# Side-chain swaps in a minibinder for a bacterial thioesterase

The binder covers an exposed strand of a bacterial thioesterase and the helix beside it. This surface offers backbone hydrogen bonds, aromatic rings and several polar side chains. All structures and binding outcomes here come from computation rather than experiment.

Target sequence: MKNERKLVHVERIAIRWGDMDAMGHVNNTVYFRYMEQARISWFDTLVPQDEAWKSTGLVIANASCNFKKPINYPGTVEVRVLAGPPGGSSVATYYELLIDEELCADGAATVVFIDVERQKPVRIPERIRSLLQ

Starting binder, 92 residues: GDEPTYRAFAFYFYPGPDFTRADADRVGDEVARAIRAEFRLVDRIEVEFDPDPRRPLELRFYALDLPPTADERFFADLQRAFDRLVEEALAQ

In silico complex, binder last:
């Protein structure tokens, strides 16, 4: 199980003043936004430079986050994205959120590939599947 | 040992274009109420709906003191219940 996850992307996100709640900590909902940005950035690296994602998109079916330590402005969140083995149309993704190399949160999301026009799940494109295996 | 953890589990329902704020409030309330009754470790539930068609109906369930070894099972059980309860609420 542990060796099934591959590090696929690292995103560094500047914490904004507005990310904080009244307690002076990054609001719990914003953690999901950090994970989303990292996921989108990773997905962008998978798209061929001469091809737009016109027919295939991504949605998530679920997500989770384990809040270990508060995150505060100012700073930079390092989001490490890991991918598990691909399913037919879906892949489990995992996230580590670090501040100065200290793990502050971890998370997960199930990514589902969809046909944009039909809005239905599709088989993971073979090029992407090969990268996940 | 074990550090207490505060965890959030988010589930997404992607409705059709005719799904309204009133629909979201009804479905969200029904599902949230049923989940709270069925899952004692759920501390807090937030329901979020944005009429933007790119955004789903989102329910976030927060749990305190969930044992690390039960995490994957709890998440799977919660997913199954969410799917069932949304379907039931829509079937009215």
């Amino acid at each position: 199980m542990k060796n099934e996850r591959k590090l696929v992307h690292v995103e560094r996100i500047a914490i904004r003043w507005g990310d904080m709640d009244a307690m002076g900590h990054v609001n719990n909902t914003v953690y999901f936004r950090y994970m989303e940005q990292a996921r989108i950035s990773w997905f962008d690296t998978l798209v061929p430079q001469d091809e737009a994602w016109k027919s295939t998109g991504l949605v998530i079916a679920n997500a989770s986050c384990n809040f270990k330590k508060p995150i505060n402005y100012p700073g930079t969140v390092e989001v490490r994205v890991l991918a598990g083995p691909p399913g037919g149309s879906s892949v489990a993704t995992y996230y580590e959120l670090l501040i100065d190399e200290e793990l502050c949160a971890d998370g997960a999301a199930t990514v589902v590939f969809i046909d944009v026009e039909r809005q239905k799940p599709v088989r993971i494109p073979e090029r992407i599947r090969s990268l996940l295996q | 040992g074990d550090e207490p953890t505060y965890r959030a589990f988010a589930f997404y329902f992607y409705p059709g274009p005719d799904f309204t704020r009133a629909d979201a409030d009804r479905v969200g309330d029904e599902v949230a109420r049923a989940i709270r009754a069925e899952f004692r470790l759920v501390d807090r539930i937030e329901v979020e709906f944005d009429p933007d068609p790119r955004r789903p109906l989102e329910l976030r369930f927060y749990a305190l003191d969930l044992p690390p070894t039960a995490d994957e099972r709890f998440f799977a059980d919660l997913q199954r219940a969410f799917d069932r309860l949304v379907e039931e609420a829509l079937a009215q």

Each variant is made from and compared with the baseline, the best design so far. Residues belong to the binder unless assigned to the target.

## Variant 1

Q: What does p.Asp2Ser + p.Phe11Tyr + p.Asp43Arg do? Phe11, in the first strand, rests against target Asn62, while the two loop aspartates make no lasting contact.

A: The predicted effect is strongly negative. No reliable bound arrangement emerges, and the old contacts do not explain why.

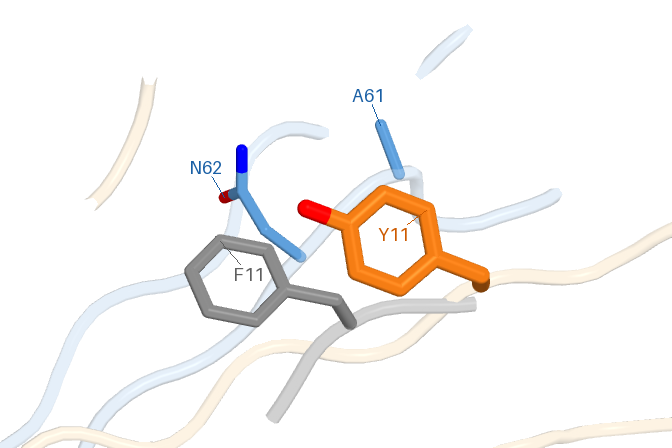
p.Phe11Tyr overlaid on the earlier pose near target Ala61 and Asn62, with the old side chain gray, the new orange and target residues blue. Each close-up shows one of several predicted models, with close polar atoms joined by dashes; a bond that most other predictions lack is treated as absent in the text.

## Variant 2

Q: How does p.Tyr6Arg + p.Phe11Tyr + p.Val86Ile fare? First-strand Tyr6 meets target Phe67 through both ring and backbone, Phe11 touches target Asn62, and helical Val86 has no steady partner.

A: Predicted binding is about unchanged, so the baseline stays. Arg6 keeps only the backbone bond, and Tyr11 still touches target Asn62. Tyr11 alone therefore seems unlikely to explain variant 1.

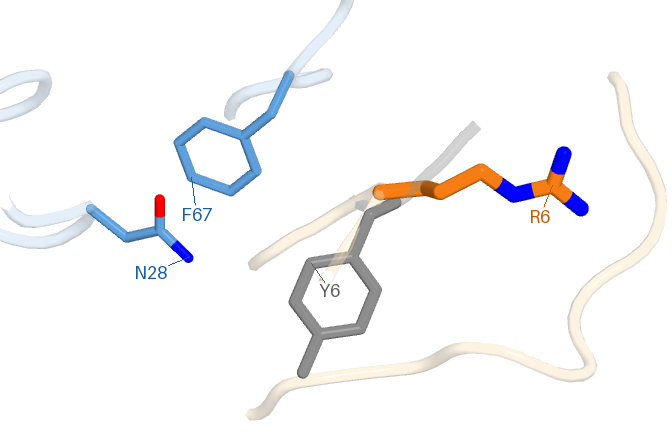
p.Tyr6Arg beside target Asn28 and Phe67.

## Variant 3

Q: What follows from p.Arg7Glu + p.Phe11Ser? These first-strand residues lie against target Asn66 and Asn62, respectively.

A: By the model, this variant is far less likely to bind, and its placement is uncertain. The reversed charge or the lost ring may weaken the strand's side-chain support.

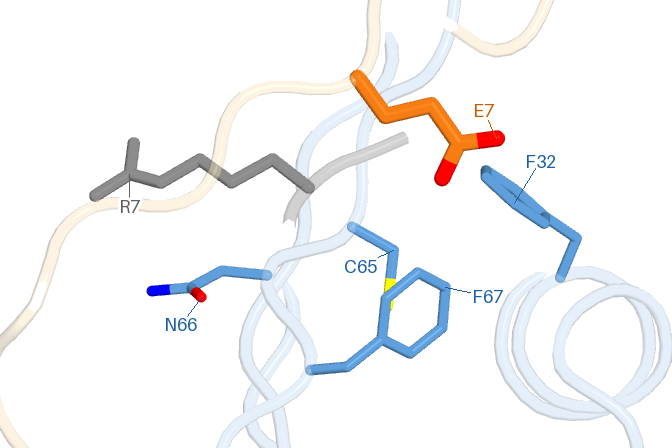
p.Arg7Glu overlaid on the earlier pose near target Asn66 and Phe67.

## Variant 4

Q: What about p.Ala10Thr + p.Tyr62Arg + p.Phe75Asn? Ala10 touches and backbone-bonds to target Ala63, third-strand Tyr62 meets target Phe67, and helical Phe75 covers target Asn62 through Ser64.

A: The predicted effect is positive, and all three swaps enter the baseline. Thr10 keeps the backbone bond, while Arg62 and Asn75 only graze the target. New hydrogen bonds, from Thr5 to target Phe67 and Tyr6 to target Asn28, may outweigh the lost packing, but no single swap can be credited.

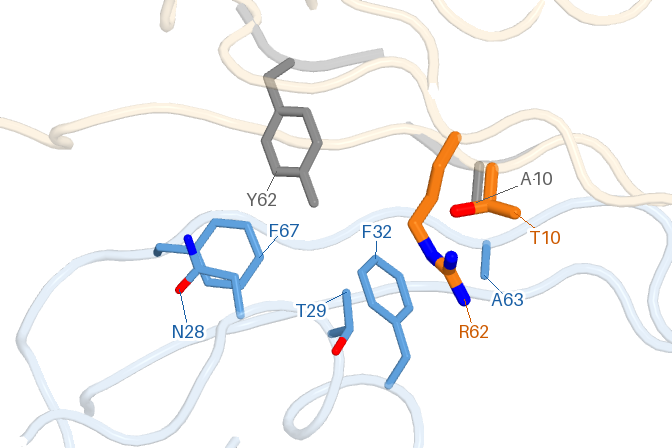
p.Ala10Thr + p.Tyr62Arg among target Thr29, Phe32, Ala63 and Phe67.

## Variant 5

Q: How does p.Ala8Thr + p.Tyr12Ile + p.Tyr14Trp compare? Ala8 nestles against target Phe32 and Phe67, Tyr12 spans target Ile60 through Asn62, and loop residue Tyr14 hydrogen-bonds to the backbone of target Ile60.

A: Binding becomes much less likely in the model, which finds no dependable complex. Branched threonine may crowd the target's rings, and both tyrosine replacements could disrupt close fits.

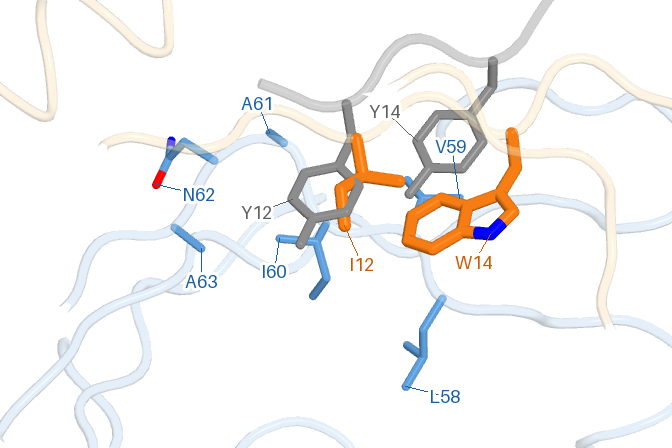
p.Tyr12Ile + p.Tyr14Trp along target Val59 through Asn62.

## Variant 6

Q: What happens with p.Arg7Phe + p.Ala8Trp + p.Phe9Leu? Along the first strand, Arg7 hydrogen-bonds to target Asn66, Ala8 faces the target's two phenylalanines, and Phe9 touches target Asn62.

A: A large negative effect is predicted, with no settled binding position. Phe7 cannot make arginine's side-chain hydrogen bond, and tryptophan may overfill alanine's space.

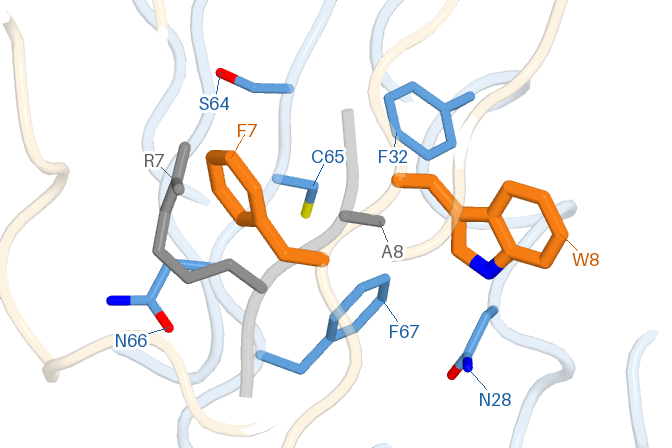
p.Arg7Phe + p.Ala8Trp near target Phe32, Asn66 and Phe67.

## Variant 7

Q: Where does p.Tyr6Phe + p.Ala8Phe + p.Tyr12Leu lead? Tyr6 hydrogen-bonds to target Asn28, while Ala8 and Tyr12 pair with the backbone of target Cys65 and Ala61.

A: The predicted effect is sharply negative. The binder shifts: both new rings touch target Phe67, but those hydrogen bonds disappear, as does Tyr14's, and Leu12 scarcely reaches the target. Added bulk at position 8 may pry the strands apart, though the lost tyrosines could also contribute.

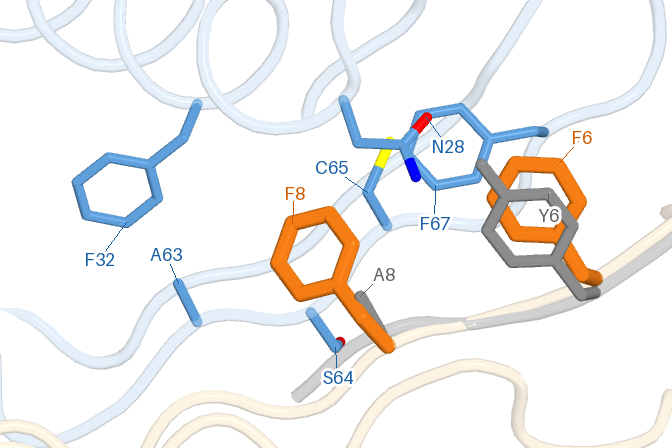
p.Tyr6Phe + p.Ala8Phe near target Asn28, Phe32 and Phe67.

## Variant 8

Q: And p.Tyr6Leu + p.Ala8Leu + p.Tyr12Arg? The same three residues pair with target Phe67, Cys65 and Ala61.

A: The model rates binding far less likely and cannot place the binder reliably. Crowding at position 8 and lost aromatic packing are again plausible causes.

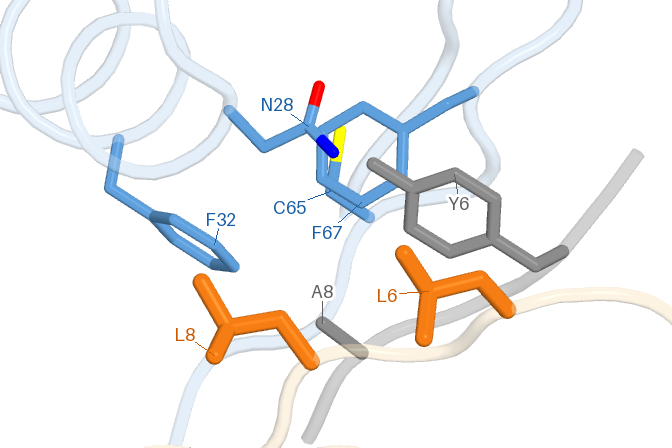
p.Tyr6Leu + p.Ala8Leu overlaid on the earlier pose near target Phe32 and Phe67.

## Variant 9

Q: What comes of p.Arg7Phe + p.Glu48Asp + p.Pro56Leu? Arg7 bonds to target Asn66, second-strand Glu48 lacks a steady partner, and loop residue Pro56 brushes target Gln119.

A: The computed effect is heavily negative, leaving no convincing complex. Losing arginine's hydrogen bond may matter, as may loosening a loop that proline stiffens.

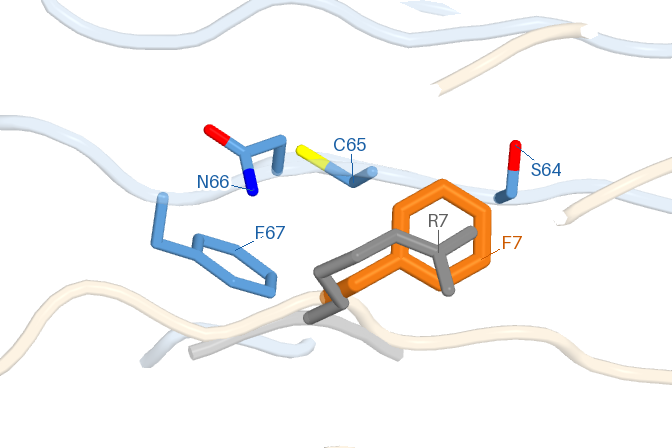
p.Arg7Phe beside target Ser64 through Phe67.

## Variant 10

Q: What does p.Thr5Leu + p.Arg62Tyr change? First-strand Thr5 bonds to the backbone of target Phe67 through both backbone and side chain, and Arg62 grazes target Thr29.

A: This variant is less likely to bind, by the model. Leu5 keeps the backbone bond and leans on target Lys68, while Tyr62 meets target Asn28. Losing threonine's hydroxyl bond may cost more in this baseline than the new packing repays.

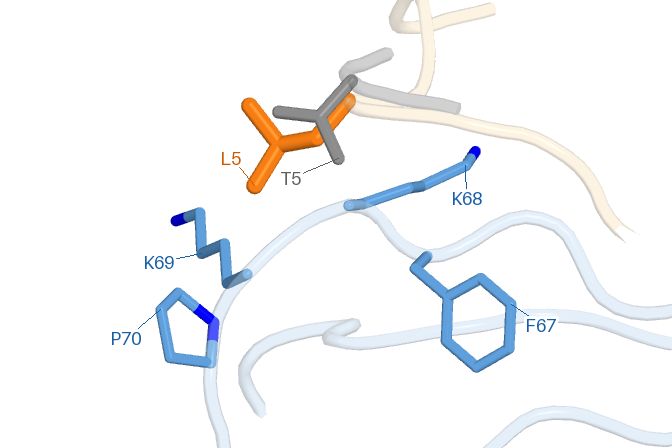
p.Thr5Leu beside target Phe67 and Lys68.

## Variant 11

Q: How does p.Tyr6Arg + p.Tyr14Leu + p.Asn75Phe perform? Tyr6 contacts target Asn28 and Phe67, Tyr14 covers target Val59 and Ile60, and Asn75 skims target Ser64.

A: The prediction is strongly negative, with no trustworthy pose. Leucine cannot reproduce Tyr14's hydrogen bond. Arg6, tolerated in variant 2, may cost more now that Tyr6 bonds to target Asn28.

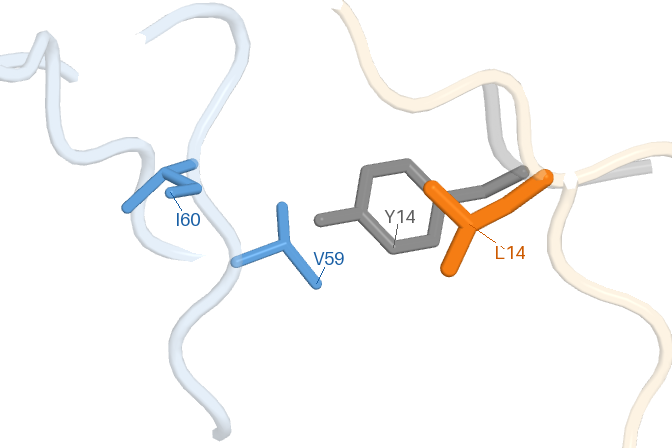
p.Tyr14Leu overlaid on the earlier pose near target Val59 and Ile60.

## Variant 12

Q: What results from p.Tyr6Asp + p.Arg7Glu + p.Glu72Leu? Tyr6 and Arg7 bond to target Asn28 and Asn66, and helical Glu72 forms a salt bridge with target Arg5.

A: Modelled binding is much less likely, and no clear arrangement appears. Adjacent acids probably replace the ring and arginine poorly, and leucine cannot form the salt bridge.

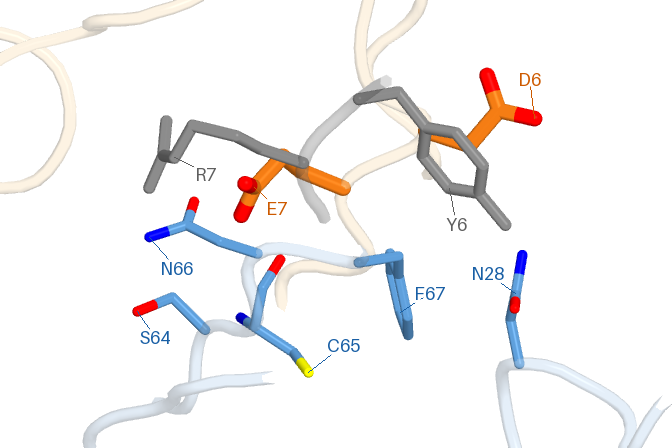
p.Tyr6Asp + p.Arg7Glu overlaid on the earlier pose near target Asn28, Asn66 and Phe67.

## Variant 13

Q: What about p.Thr10Ala + p.Asn75Phe, which restores two starting residues? Thr10 backbone-bonds to target Ala63, and Asn75 lightly touches target Ser64.

A: The predicted effect is positive, and both swaps carry forward. Ala10 fits against target Phe32 and Ala63, Phe75 rests on target Ser64, and Arg62 reaches target Phe32. Closer packing probably helps, though the swaps' contributions cannot be separated.

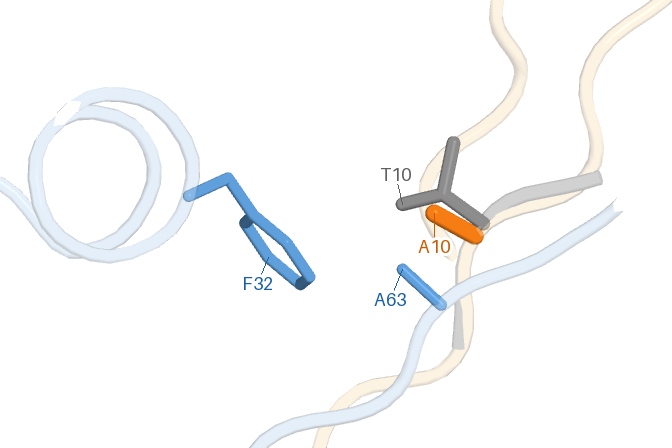
p.Thr10Ala near target Phe32 and Ala63.

## Variant 14

Q: How does p.Asp2Leu + p.Asp65Ser turn out? Both sit in loops, where Asp2's backbone bonds to target Lys68 and Asp65 brushes target Asn28.

A: By the model, binding is far less likely. Leu2 has no lasting contact, Ser65 grazes target Asn66, and Ala10 and Arg62 lose some packing against the target's helix. Removing negative charge near target Lys68 might contribute.

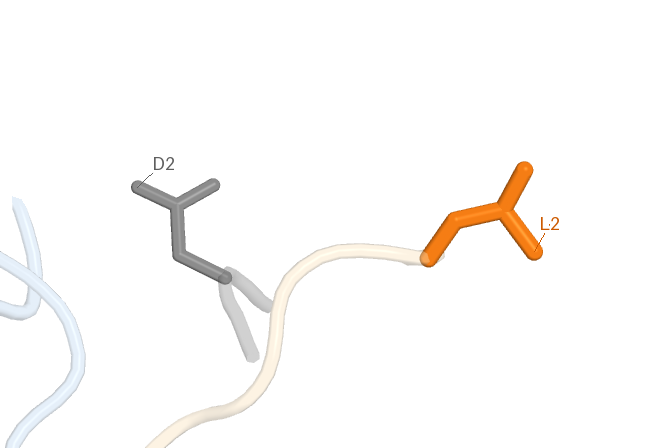
p.Asp2Leu, with the old binder overlaid on the new pose and no target residue close enough to draw.

## Variant 15

Q: What does p.Thr5Leu + p.Glu46Arg + p.Glu58Arg + p.Arg62Tyr do? Among these strand residues, Thr5 backbone-bonds to target Phe67, Glu46 grazes target Thr29, Glu58 lacks steady contact, and Arg62 meets target Thr29 and Phe32.

A: The model finds binding more likely, and all four swaps join the baseline. Leu5 adds packing against target Lys68, Tyr62 keeps arginine's partners, and the new arginines make little or no contact. Glu48 gains a salt bridge with target Arg33, although Arg60 also nears that positive charge.

Leu5 and Tyr62 are unfavorable together in variant 10, so the new arginines or the changed baseline may account for the difference. Here, Thr5 has no side-chain bond to lose.

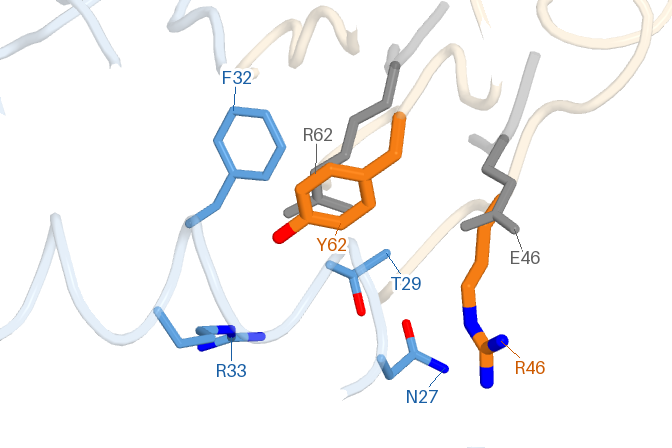
p.Glu46Arg + p.Arg62Tyr near target Asn27, Thr29, Phe32 and Arg33.

## Variant 16

Q: What follows from p.Tyr6Leu + p.Tyr14Phe + p.Phe75Leu? The tyrosines hydrogen-bond to target Asn28 and Ile60, respectively, and Phe75 lies against target Ser64.

A: The predicted effect is negative. Leu6 retains only its backbone bond to target Phe67, while Phe14 and Leu75 make faint contact. Smaller side chains without hydroxyls probably loosen the interface.

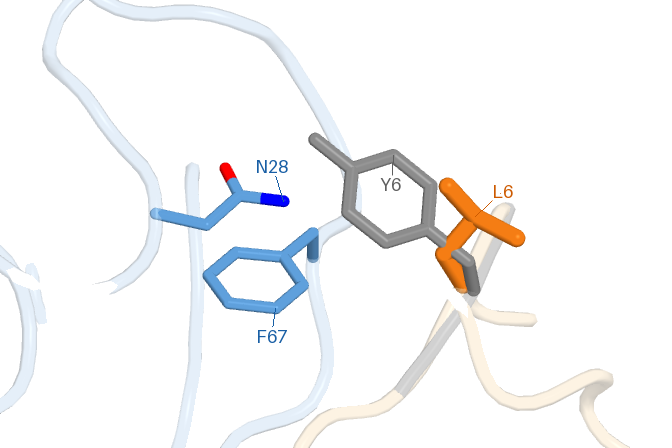
p.Tyr6Leu beside target Asn28 and Phe67.

## What the target wants

Variant 15 is the best design overall, predicted to be far more likely to bind than the start. Its net change is p.Thr5Leu + p.Glu46Arg + p.Glu58Arg.

Final binder: GDEPLYRAFAFYFYPGPDFTRADADRVGDEVARAIRAEFRLVDRIRVEFDPDPRRPLRLRFYALDLPPTADERFFADLQRAFDRLVEEALAQ

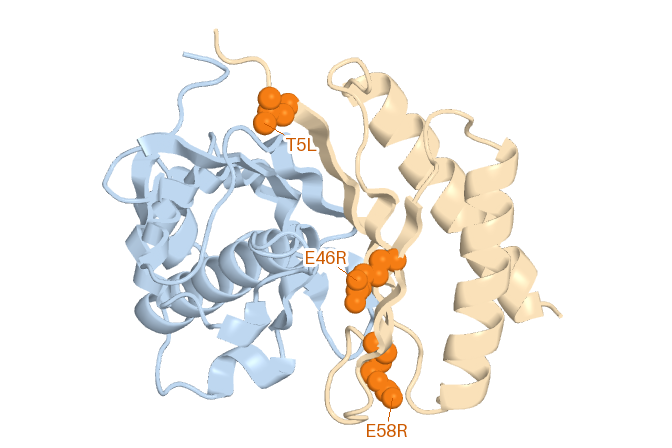
The final complex, with the target pale blue, the binder pale orange and side chains that differ from the start as orange spheres.

The predictions favor a binder strand that pairs with the target's backbone from Ala61 to Phe67. Small alanines suit positions 8 and 10, facing target Phe32, although threonine is tolerated at 10. Tyrosines at 6, 12 and 14 supply broad packing, with side-chain hydrogen bonds from 6 and 14, and Arg7 bonds to target Asn66.

Around that strand, the favored design sets Leu5, Tyr62 and Phe75 against the target and offers Gln79 to target Asn62. Glu48 and Arg60 complement the charges of target Arg33 and Glu36.

The predictions argue against enlarging Ala8, replacing Arg7 with an acid or a ring, stripping the tyrosines, or removing Asp2 and Asp65 together. Each warning rests on combined swaps, so the role of any one position remains an inference.